Biochemist: This site asks a binder to cover greasy side chains while also satisfying exposed backbone and charged groups. The target is a DUF2344 domain-containing protein from Thermanaerovibrio, possibly just one domain of it.

Target sequence: MGADFVRVRFAYSKRRGACFIPHAELPTLFARAMRRAGLTLELTQGFSPHPKITLGPPLPVGVVGLFEVAEARVSADTLGSFEGVGGHLPQGFGIGPHAPVEGPSPALSKLCSAGEYLIGLAGDGPLEAIPEALGAWDGAHLLRGLDVQGGMVRFFMLEPDSVGPSAVVKHLISMGVASAWSDLVFVRVRLGGWDESRGFLDLLPYDSPWEV

Starting minibinder, 94 residues: MRNLFFRDEDFSDDEWNEMEEIKAKIISEMKKSEKLNPILKKGLGSITYKDFIAIYNFIKKYVKEKFSDSGDFESPEDKKFARALFNMLKNEII

In silico complex, binder last:
Amino acid sequence: MGADFVRVRFAYSKRRGACFIPHAELPTLFARAMRRAGLTLELTQGFSPHPKITLGPPLPVGVVGLFEVAEARVSADTLGSFEGVGGHLPQGFGIGPHAPVEGPSPALSKLCSAGEYLIGLAGDGPLEAIPEALGAWDGAHLLRGLDVQGGMVRFFMLEPDSVGPSAVVKHLISMGVASAWSDLVFVRVRLGGWDESRGFLDLLPYDSPWEV
Amino acid sequence: MRNLFFRDEDFSDDEWNEMEEIKAKIISEMKKSEKLNPILKKGLGSITYKDFIAIYNFIKKYVKEKFSDSGDFESPEDKKFARALFNMLKNEII
């Protein structure tokens, strides 16, 4: 009952000024918010116990996250307090859906085999320069579904634990498409899995209309 | 908050005040919009990628039109100000 801990997967957004909080600070922020909401967190063993919170793949400072994924191990009898967690986070964070993870399940880092991204220009310029540069990129083999959506470039990218927005920005700078990060608006729309026959696989309910 | 993305020290207090005034006007215009006002009312965890694109495009268009109406948008100074304004708006609204 009170000592029965469950692994809970949850989504969160990281927008506005919150996108500048480093990824490494999130476990501390989440632990504080969860405790204030009334959750009891499972701790690691050893001399300096830490809350058992696992983040999805890192997100660079300055990149907006719309549907990031994390997990926490919480006492089952406090799980009803999860809806209050968002109220204890800094401005710019939002809490999305959450669900218990049943039985044996792969580590979150293995489940997050793809991200969905948007890139736009902060200023004027030919947006088509972005997909053109991405086609010449050494990492192009990781890209799926590259197209233009409402004035932004949209794509999926495999292996978000290994290759992320920083590598893309470095390439765009090398190609003269941007001179700095501030020339770009970069968004990770969501994290999930990838199957070549089924495409993108959500890890939690993603309640957004899918347009082609 | 990191100074790298939040503040460019190249701008005067008057320029920063102008950016704040433009932000207030943009928010007012978004509240009048049937498309954008509902997005402003959503919780932060409810924003879709389409909602993000809609706000992004509105802000980008507004900044572009402001400088087009005041003359040549080609000057390096106007481009620098417009980019900083857009990044401030992105970091405070989107």

Structural biologist: Every structure and outcome here is a computed prediction, not a laboratory measurement. Initially, the binder's third helix lays Phe52, Ile53 and Tyr56 around target Met152. The preceding loop approaches target Arg15, and the fourth helix reaches target Val185 and Phe20. Each round is compared with the reference, the best design so far.

Biochemist: Are Ile47 to Glu and Phe73 to Val likely to strengthen binding?

Structural biologist: No, they are predicted to weaken it greatly. Both sit in loops, Ile47 against target Arg15 and Phe73 grazing target Asp124. The variant cannot be placed reliably, so its contacts offer no explanation.

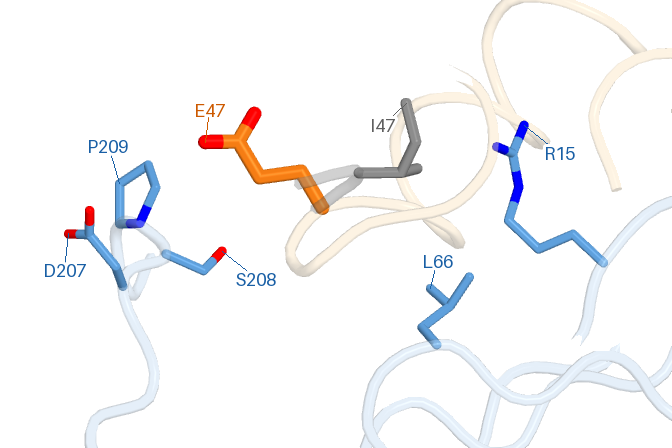
Ile47 to Glu, overlaid on the earlier pose near target Arg15 and Leu66, with the old side chain gray, the new orange and target residues blue. The close-ups each come from a single predicted structure, whose polar contacts are dashed; the text goes by what most predictions agree on, which may be fewer bonds.

Biochemist: Quick check on Phe5 to Asn, Lys60 to Arg and Ile93 to Leu: gain, loss, or wash?

Structural biologist: A large predicted loss. Binder Lys60 hydrogen-bonds to the backbone of target Leu121 and Gly123, whereas arginine reaches only Gly123. Binder position 93 loses its backbone bond to target Arg16, and position 5 stays disengaged. Either lost bond could matter.

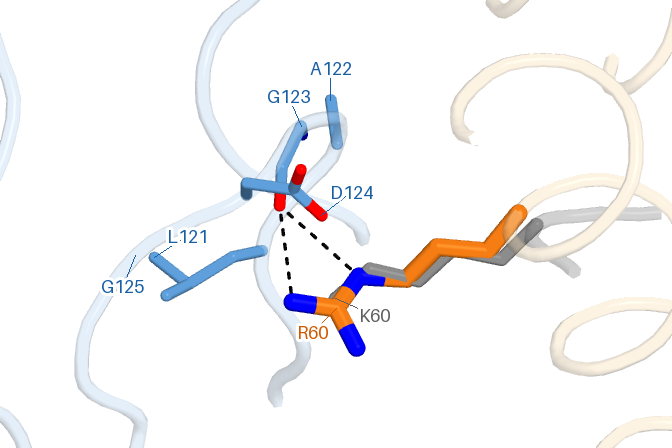
Lys60 to Arg beside target Leu121 and Gly123.

Biochemist: How do Ile47 to Phe, Lys50 to Tyr and Asn91 to Glu affect recognition?

Structural biologist: Predicted recognition suffers badly. In the reference, Ile47 meets target Arg15, Asn91 meets target Gly17 and Phe20, and Lys50 has no consistent partner. No trustworthy arrangement emerges for the variant, leaving the cause open.

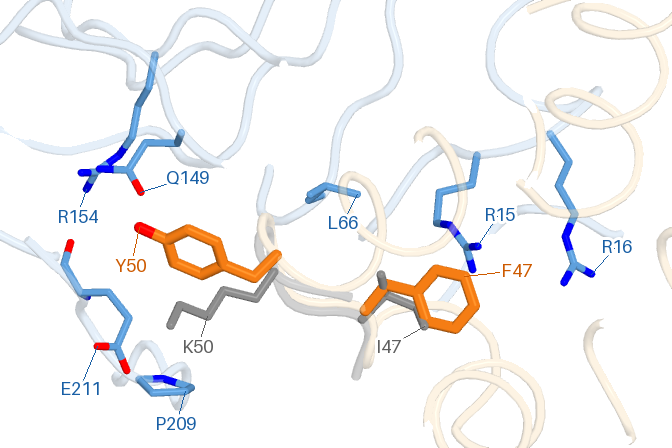
Lys50 to Tyr and Ile47 to Phe, overlaid on the earlier pose near target Arg15, Gln149 and Pro209.

Biochemist: Should Phe5 to Ile with Thr48 to Ala tighten binding?

Structural biologist: No, modelled binding is much weaker. Binder position 5 remains unengaged, while 48 shifts from brushing target Leu66 to brushing Ser208. Binder Leu44 also loses target Ser13 and Gly92, so perhaps threonine helps shape that loop.

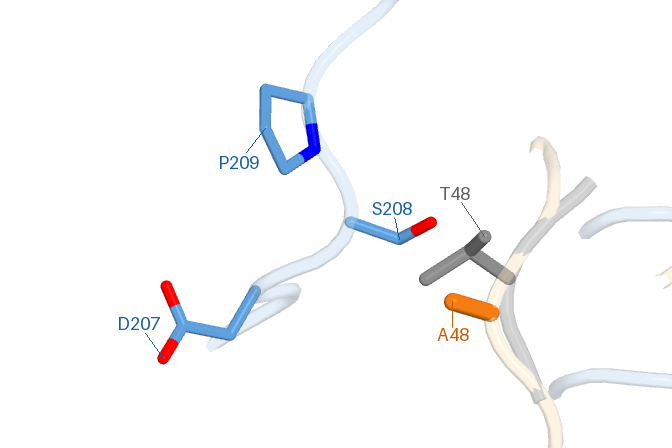
Thr48 to Ala near target Asp207, Ser208 and Pro209.

Biochemist: Phe5 to Trp, Lys90 to Arg and Asn91 to Gln: gain, loss, or wash?

Structural biologist: A predicted wash. Tryptophan reaches target Phe20 and Trp181, arginine adds a hydrogen bond to target Leu184's backbone, and glutamine preserves asparagine's contacts. Why the additions bring no benefit is unclear. The starting design remains the reference.

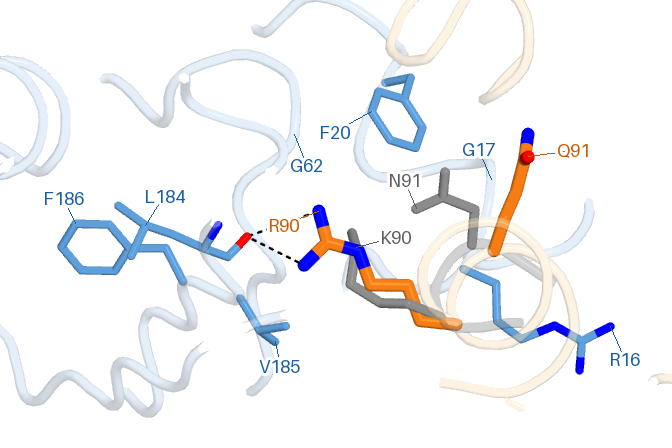
Lys90 to Arg and Asn91 to Gln near target Gly17, Phe20 and Leu184.

Biochemist: What happens to recognition with Gly45 to Asn and Asn87 to Tyr?

Structural biologist: It is predicted to improve, and both mutations enter the reference. On the fourth helix, Asn87 bonds to target Ser182's backbone. Tyrosine instead rests against target Ala122 and Ser182 and bonds to Leu184's backbone, plausibly because its ring covers surface while carrying a hydroxyl farther out. Binder Asn45 only skims the target, though it may contribute.

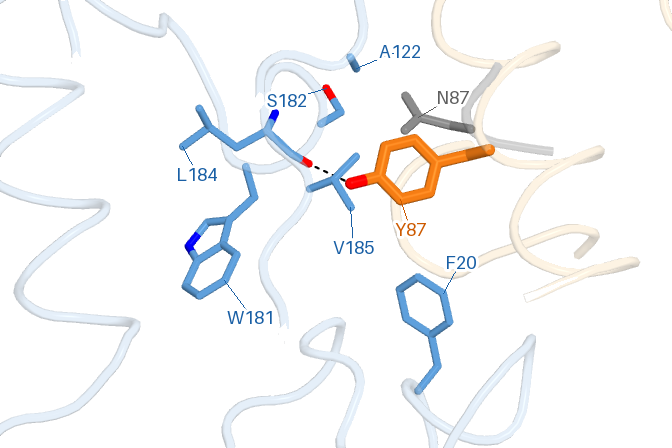
Asn87 to Tyr among target Ala122, Ser182 and Leu184.

Biochemist: Are Tyr49 to Trp and Tyr87 to Phe likely to strengthen binding?

Structural biologist: No, they are predicted to be neutral. At binder position 49, tryptophan keeps target Val189 but trades Leu118 and Trp210 for Gln149. Phenylalanine loses the bond to target Leu184 while retaining Ala122 and Ser182, suggesting that the hydroxyl at 87 is dispensable.

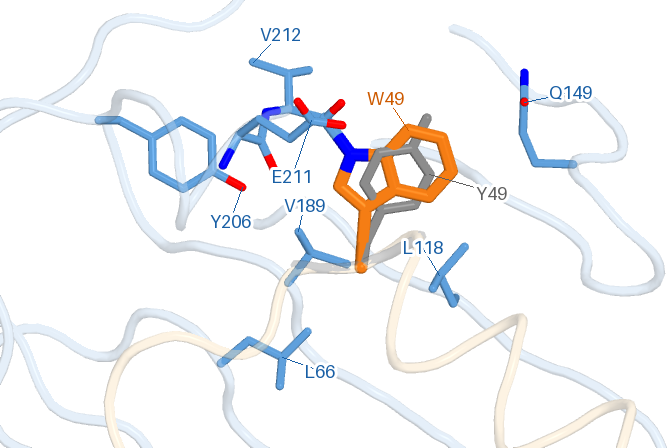
Tyr49 to Trp near target Leu118, Gln149 and Val189.

Biochemist: Gain, loss, or wash for Tyr49 to Phe with Ile93 to Trp?

Structural biologist: A large computed loss. Phenylalanine keeps tyrosine's partners and adds target Leu66 and Pro209, while binder position 93 still only grazes target Arg15 and Arg16. However, binder Phe52 loses target Val64 and Val185, and binder Ile53 loses target Leu118. The third helix may sit less snugly.

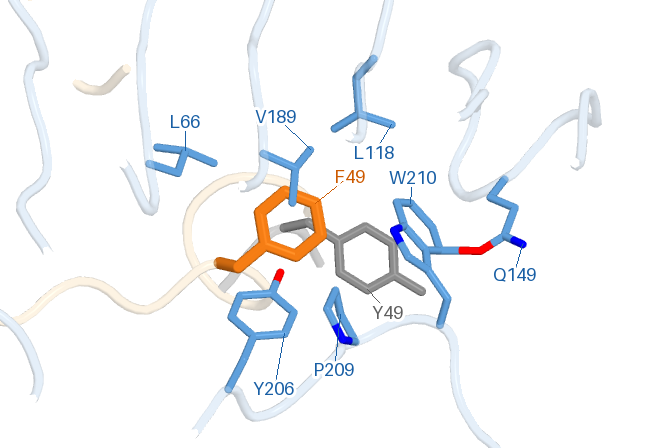
Tyr49 to Phe among target Leu66, Val189 and Trp210.

Biochemist: I wonder how Ile47 to His and Ile93 to Leu affect recognition.

Structural biologist: It suffers in the prediction. Histidine stays against target Arg15 and adds a hydrogen bond, while leucine only brushes target Arg16. Losses elsewhere may outweigh that bond: binder Phe52 leaves target Val185, Ile53 leaves target Leu118, and Asn91 loses its backbone pairing with target Gly17.

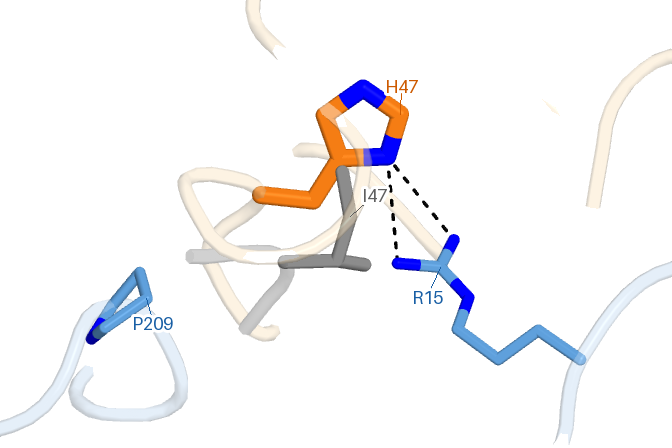
Ile47 to His beside target Arg15 and Pro209.

Biochemist: Would Ile47 to Leu, Tyr49 to Pro and Ile94 to Leu strengthen binding?

Structural biologist: Yes, that is the prediction, and all three carry forward. Proline keeps target Val189 and Trp210, exchanging Leu118 for Leu66 and Pro209, and binder Ile53 now reaches that tryptophan too. Proline often suits helix starts and aromatic neighbours, which may apply here, though its effect is not isolated. Binder Leu47 retains target Arg15, while Leu94 gives up a backbone pairing with target Arg16.

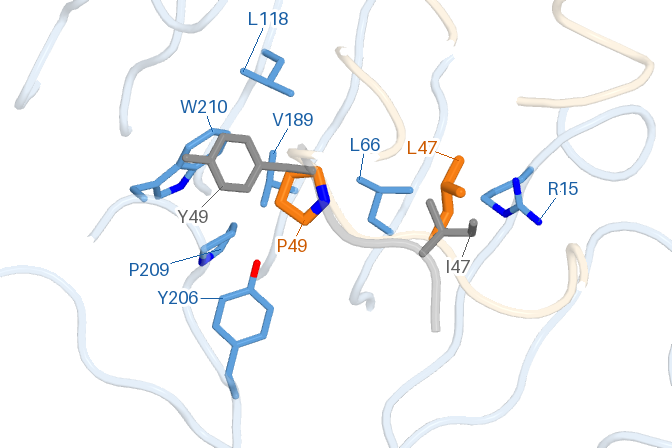
Tyr49 to Pro and Ile47 to Leu near target Arg15, Pro209 and Trp210.

Biochemist: Quick check on Ile93 to Tyr and Leu94 to Asp: gain, loss, or wash?

Structural biologist: A heavy predicted loss. In the reference, Ile93's backbone bonds to target Arg15 and Leu94 lightly touches target Val64. A carboxylate near that greasy surface could be costly, but this is conjecture without a dependable placement for the variant.

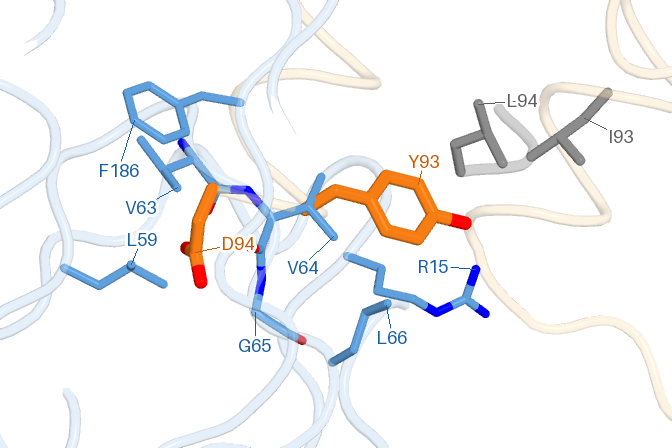
Leu94 to Asp and Ile93 to Tyr, overlaid on the earlier pose near target Arg15 and Val64.

Biochemist: How does recognition respond to Leu44 to Tyr and Leu47 to Trp?

Structural biologist: Modelled recognition looks essentially the same. Tyrosine keeps leucine's partners, hydrogen-bonds to target Arg16 and spreads over target Gln91 to Phe93, while tryptophan stays on target Arg15. Binder Pro49 loses target Leu66 and Tyr87 loses target Ala122, possibly cancelling any benefit.

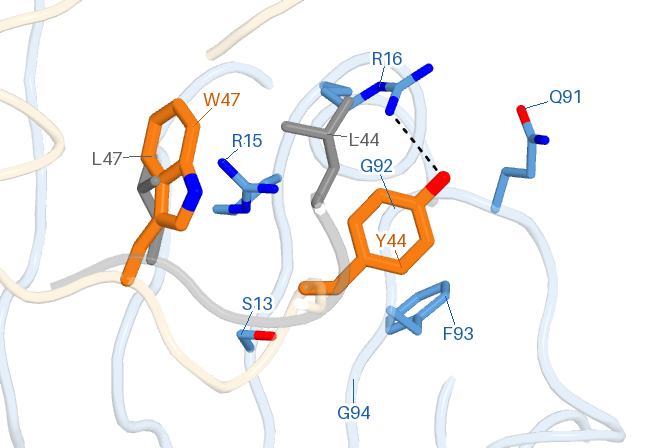
Leu44 to Tyr and Leu47 to Trp near target Arg15, Arg16 and Phe93.

Biochemist: Are Tyr56 to Trp and Lys60 to Ile likely to strengthen binding?

Structural biologist: No, expect little change. These third-helix positions surrender hydrogen bonds to the target backbone at Leu121 and Gly123, and both now lean on target Ala122. The added packing, with a new bond from binder Lys64 to target Gly123, may compensate.

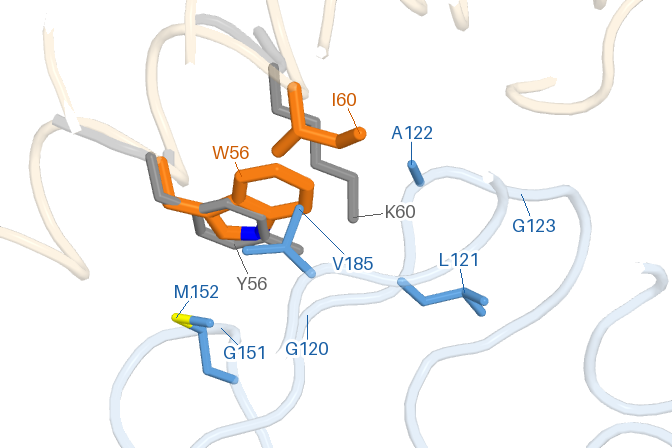
Tyr56 to Trp and Lys60 to Ile near target Leu121, Ala122 and Met152.

Biochemist: Leu44 to Glu with Ile93 to Val: gain, loss, or wash?

Structural biologist: A predicted gain, and both join the reference. Leucine offers a backbone bond to target Arg15 and contact with Arg16. Glutamate keeps these, forms salt bridges with both arginines, and bonds to target Ser13 and Gly92. Valine preserves isoleucine's backbone bond to target Arg15. Charge complementarity is the plausible explanation, although the mutations come together.

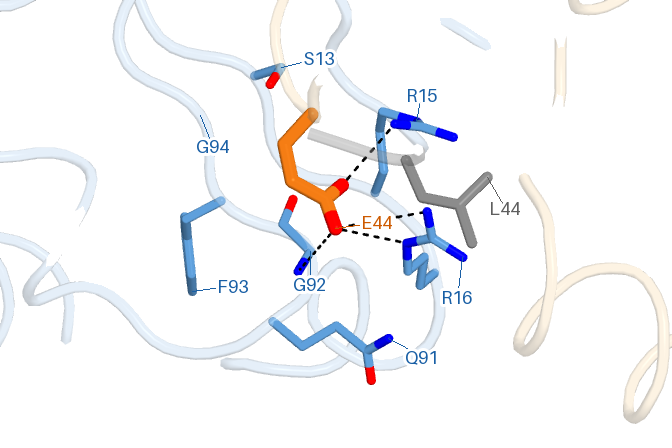
Leu44 to Glu near target Arg15, Arg16 and Gly92, with the old binder overlaid on the new pose.

Biochemist: What do Phe5 to Ser, Asn45 to Ala and Leu94 to Ile do to recognition?

Structural biologist: It is predicted to stay about level. Serine abandons target Phe20, Trp181 and Ser182, and alanine loses the bond to target Ile95's backbone. Binder position 94 switches its backbone bond from target Arg15 to Arg16. Regained fourth-helix contacts, including Tyr87 against target Ala122, may offset the losses.

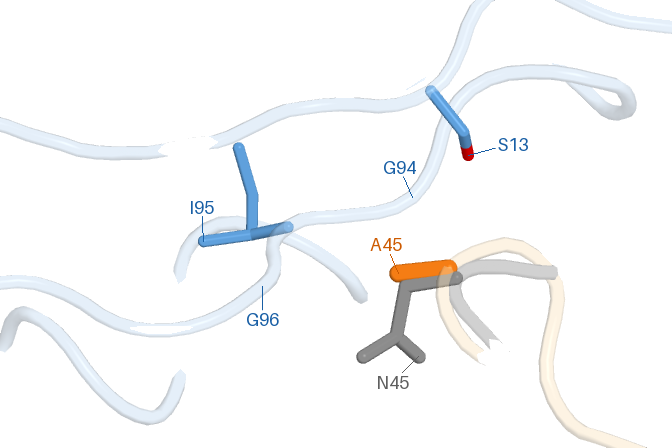
Asn45 to Ala beside target Gly94, Ile95 and Gly96.

Biochemist: Should Phe6 to His, Asn91 to Tyr and Leu94 to Phe strengthen binding?

Structural biologist: No, they are expected to weaken it. Histidine lets go of target Ser182, tyrosine loses the backbone pairing with target Gly17, and binder position 94 keeps its bond to target Arg15. Binder Leu4 and Phe5 also leave target Phe20, perhaps crowded out by the tyrosine.

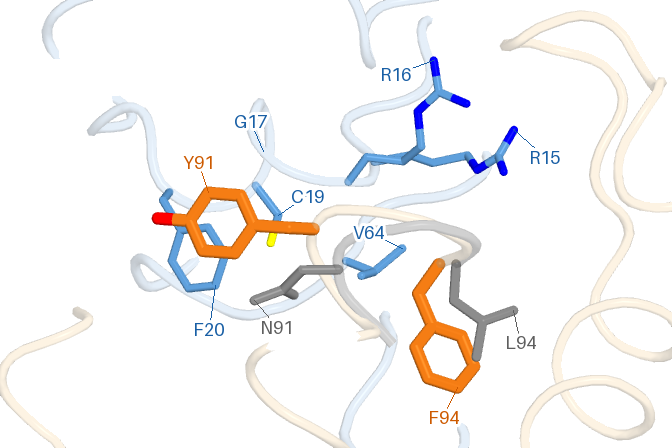
Asn91 to Tyr and Leu94 to Phe near target Arg15, Gly17 and Phe20.

Biochemist: Which design is best overall?

Structural biologist: The one combining Leu44 to Glu, Gly45 to Asn, Ile47 to Leu, Tyr49 to Pro, Asn87 to Tyr, Ile93 to Val and Ile94 to Leu. Its predicted binding is far better than the starting design's, with a confidently modelled interface.

Final sequence: MRNLFFRDEDFSDDEWNEMEEIKAKIISEMKKSEKLNPILKKGENSLTPKDFIAIYNFIKKYVKEKFSDSGDFESPEDKKFARALFYMLKNEVL

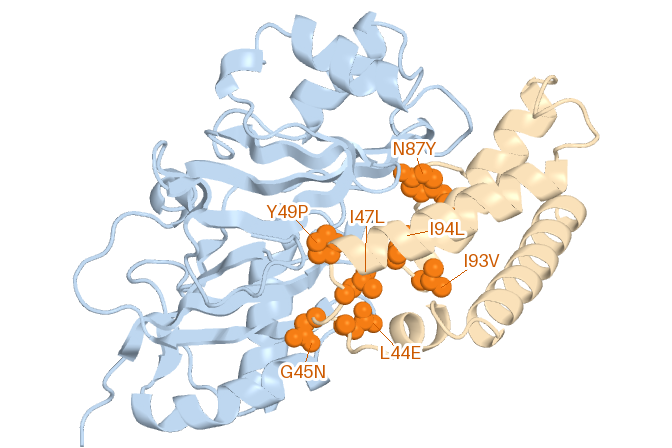
The final complex, with the target pale blue, the binder pale orange and side chains that differ from the start as orange spheres.

Biochemist: So what does this target want from a binder?

Structural biologist: The predictions favor a hydrophobic third-helix face, with compact Pro49 against target Trp210, and Phe52, Ile53 and an aromatic at 56 around target Met152. They favor acidic Glu44 beside target Arg15 and Arg16, leucine or perhaps tryptophan at 47, an aromatic at 87 over target Ser182, and an amide side chain at 91, with its backbone paired to target Gly17. Valine or isoleucine suits binder position 93, and leucine or isoleucine suits 94.

They disfavor designs that loosen binder Phe52 and Ile53, or that carry leucine or aromatics at 93, acids at 47, 91 or 94, alanine at 48 or arginine at 60. Because every round combines mutations, each of these preferences remains an inference.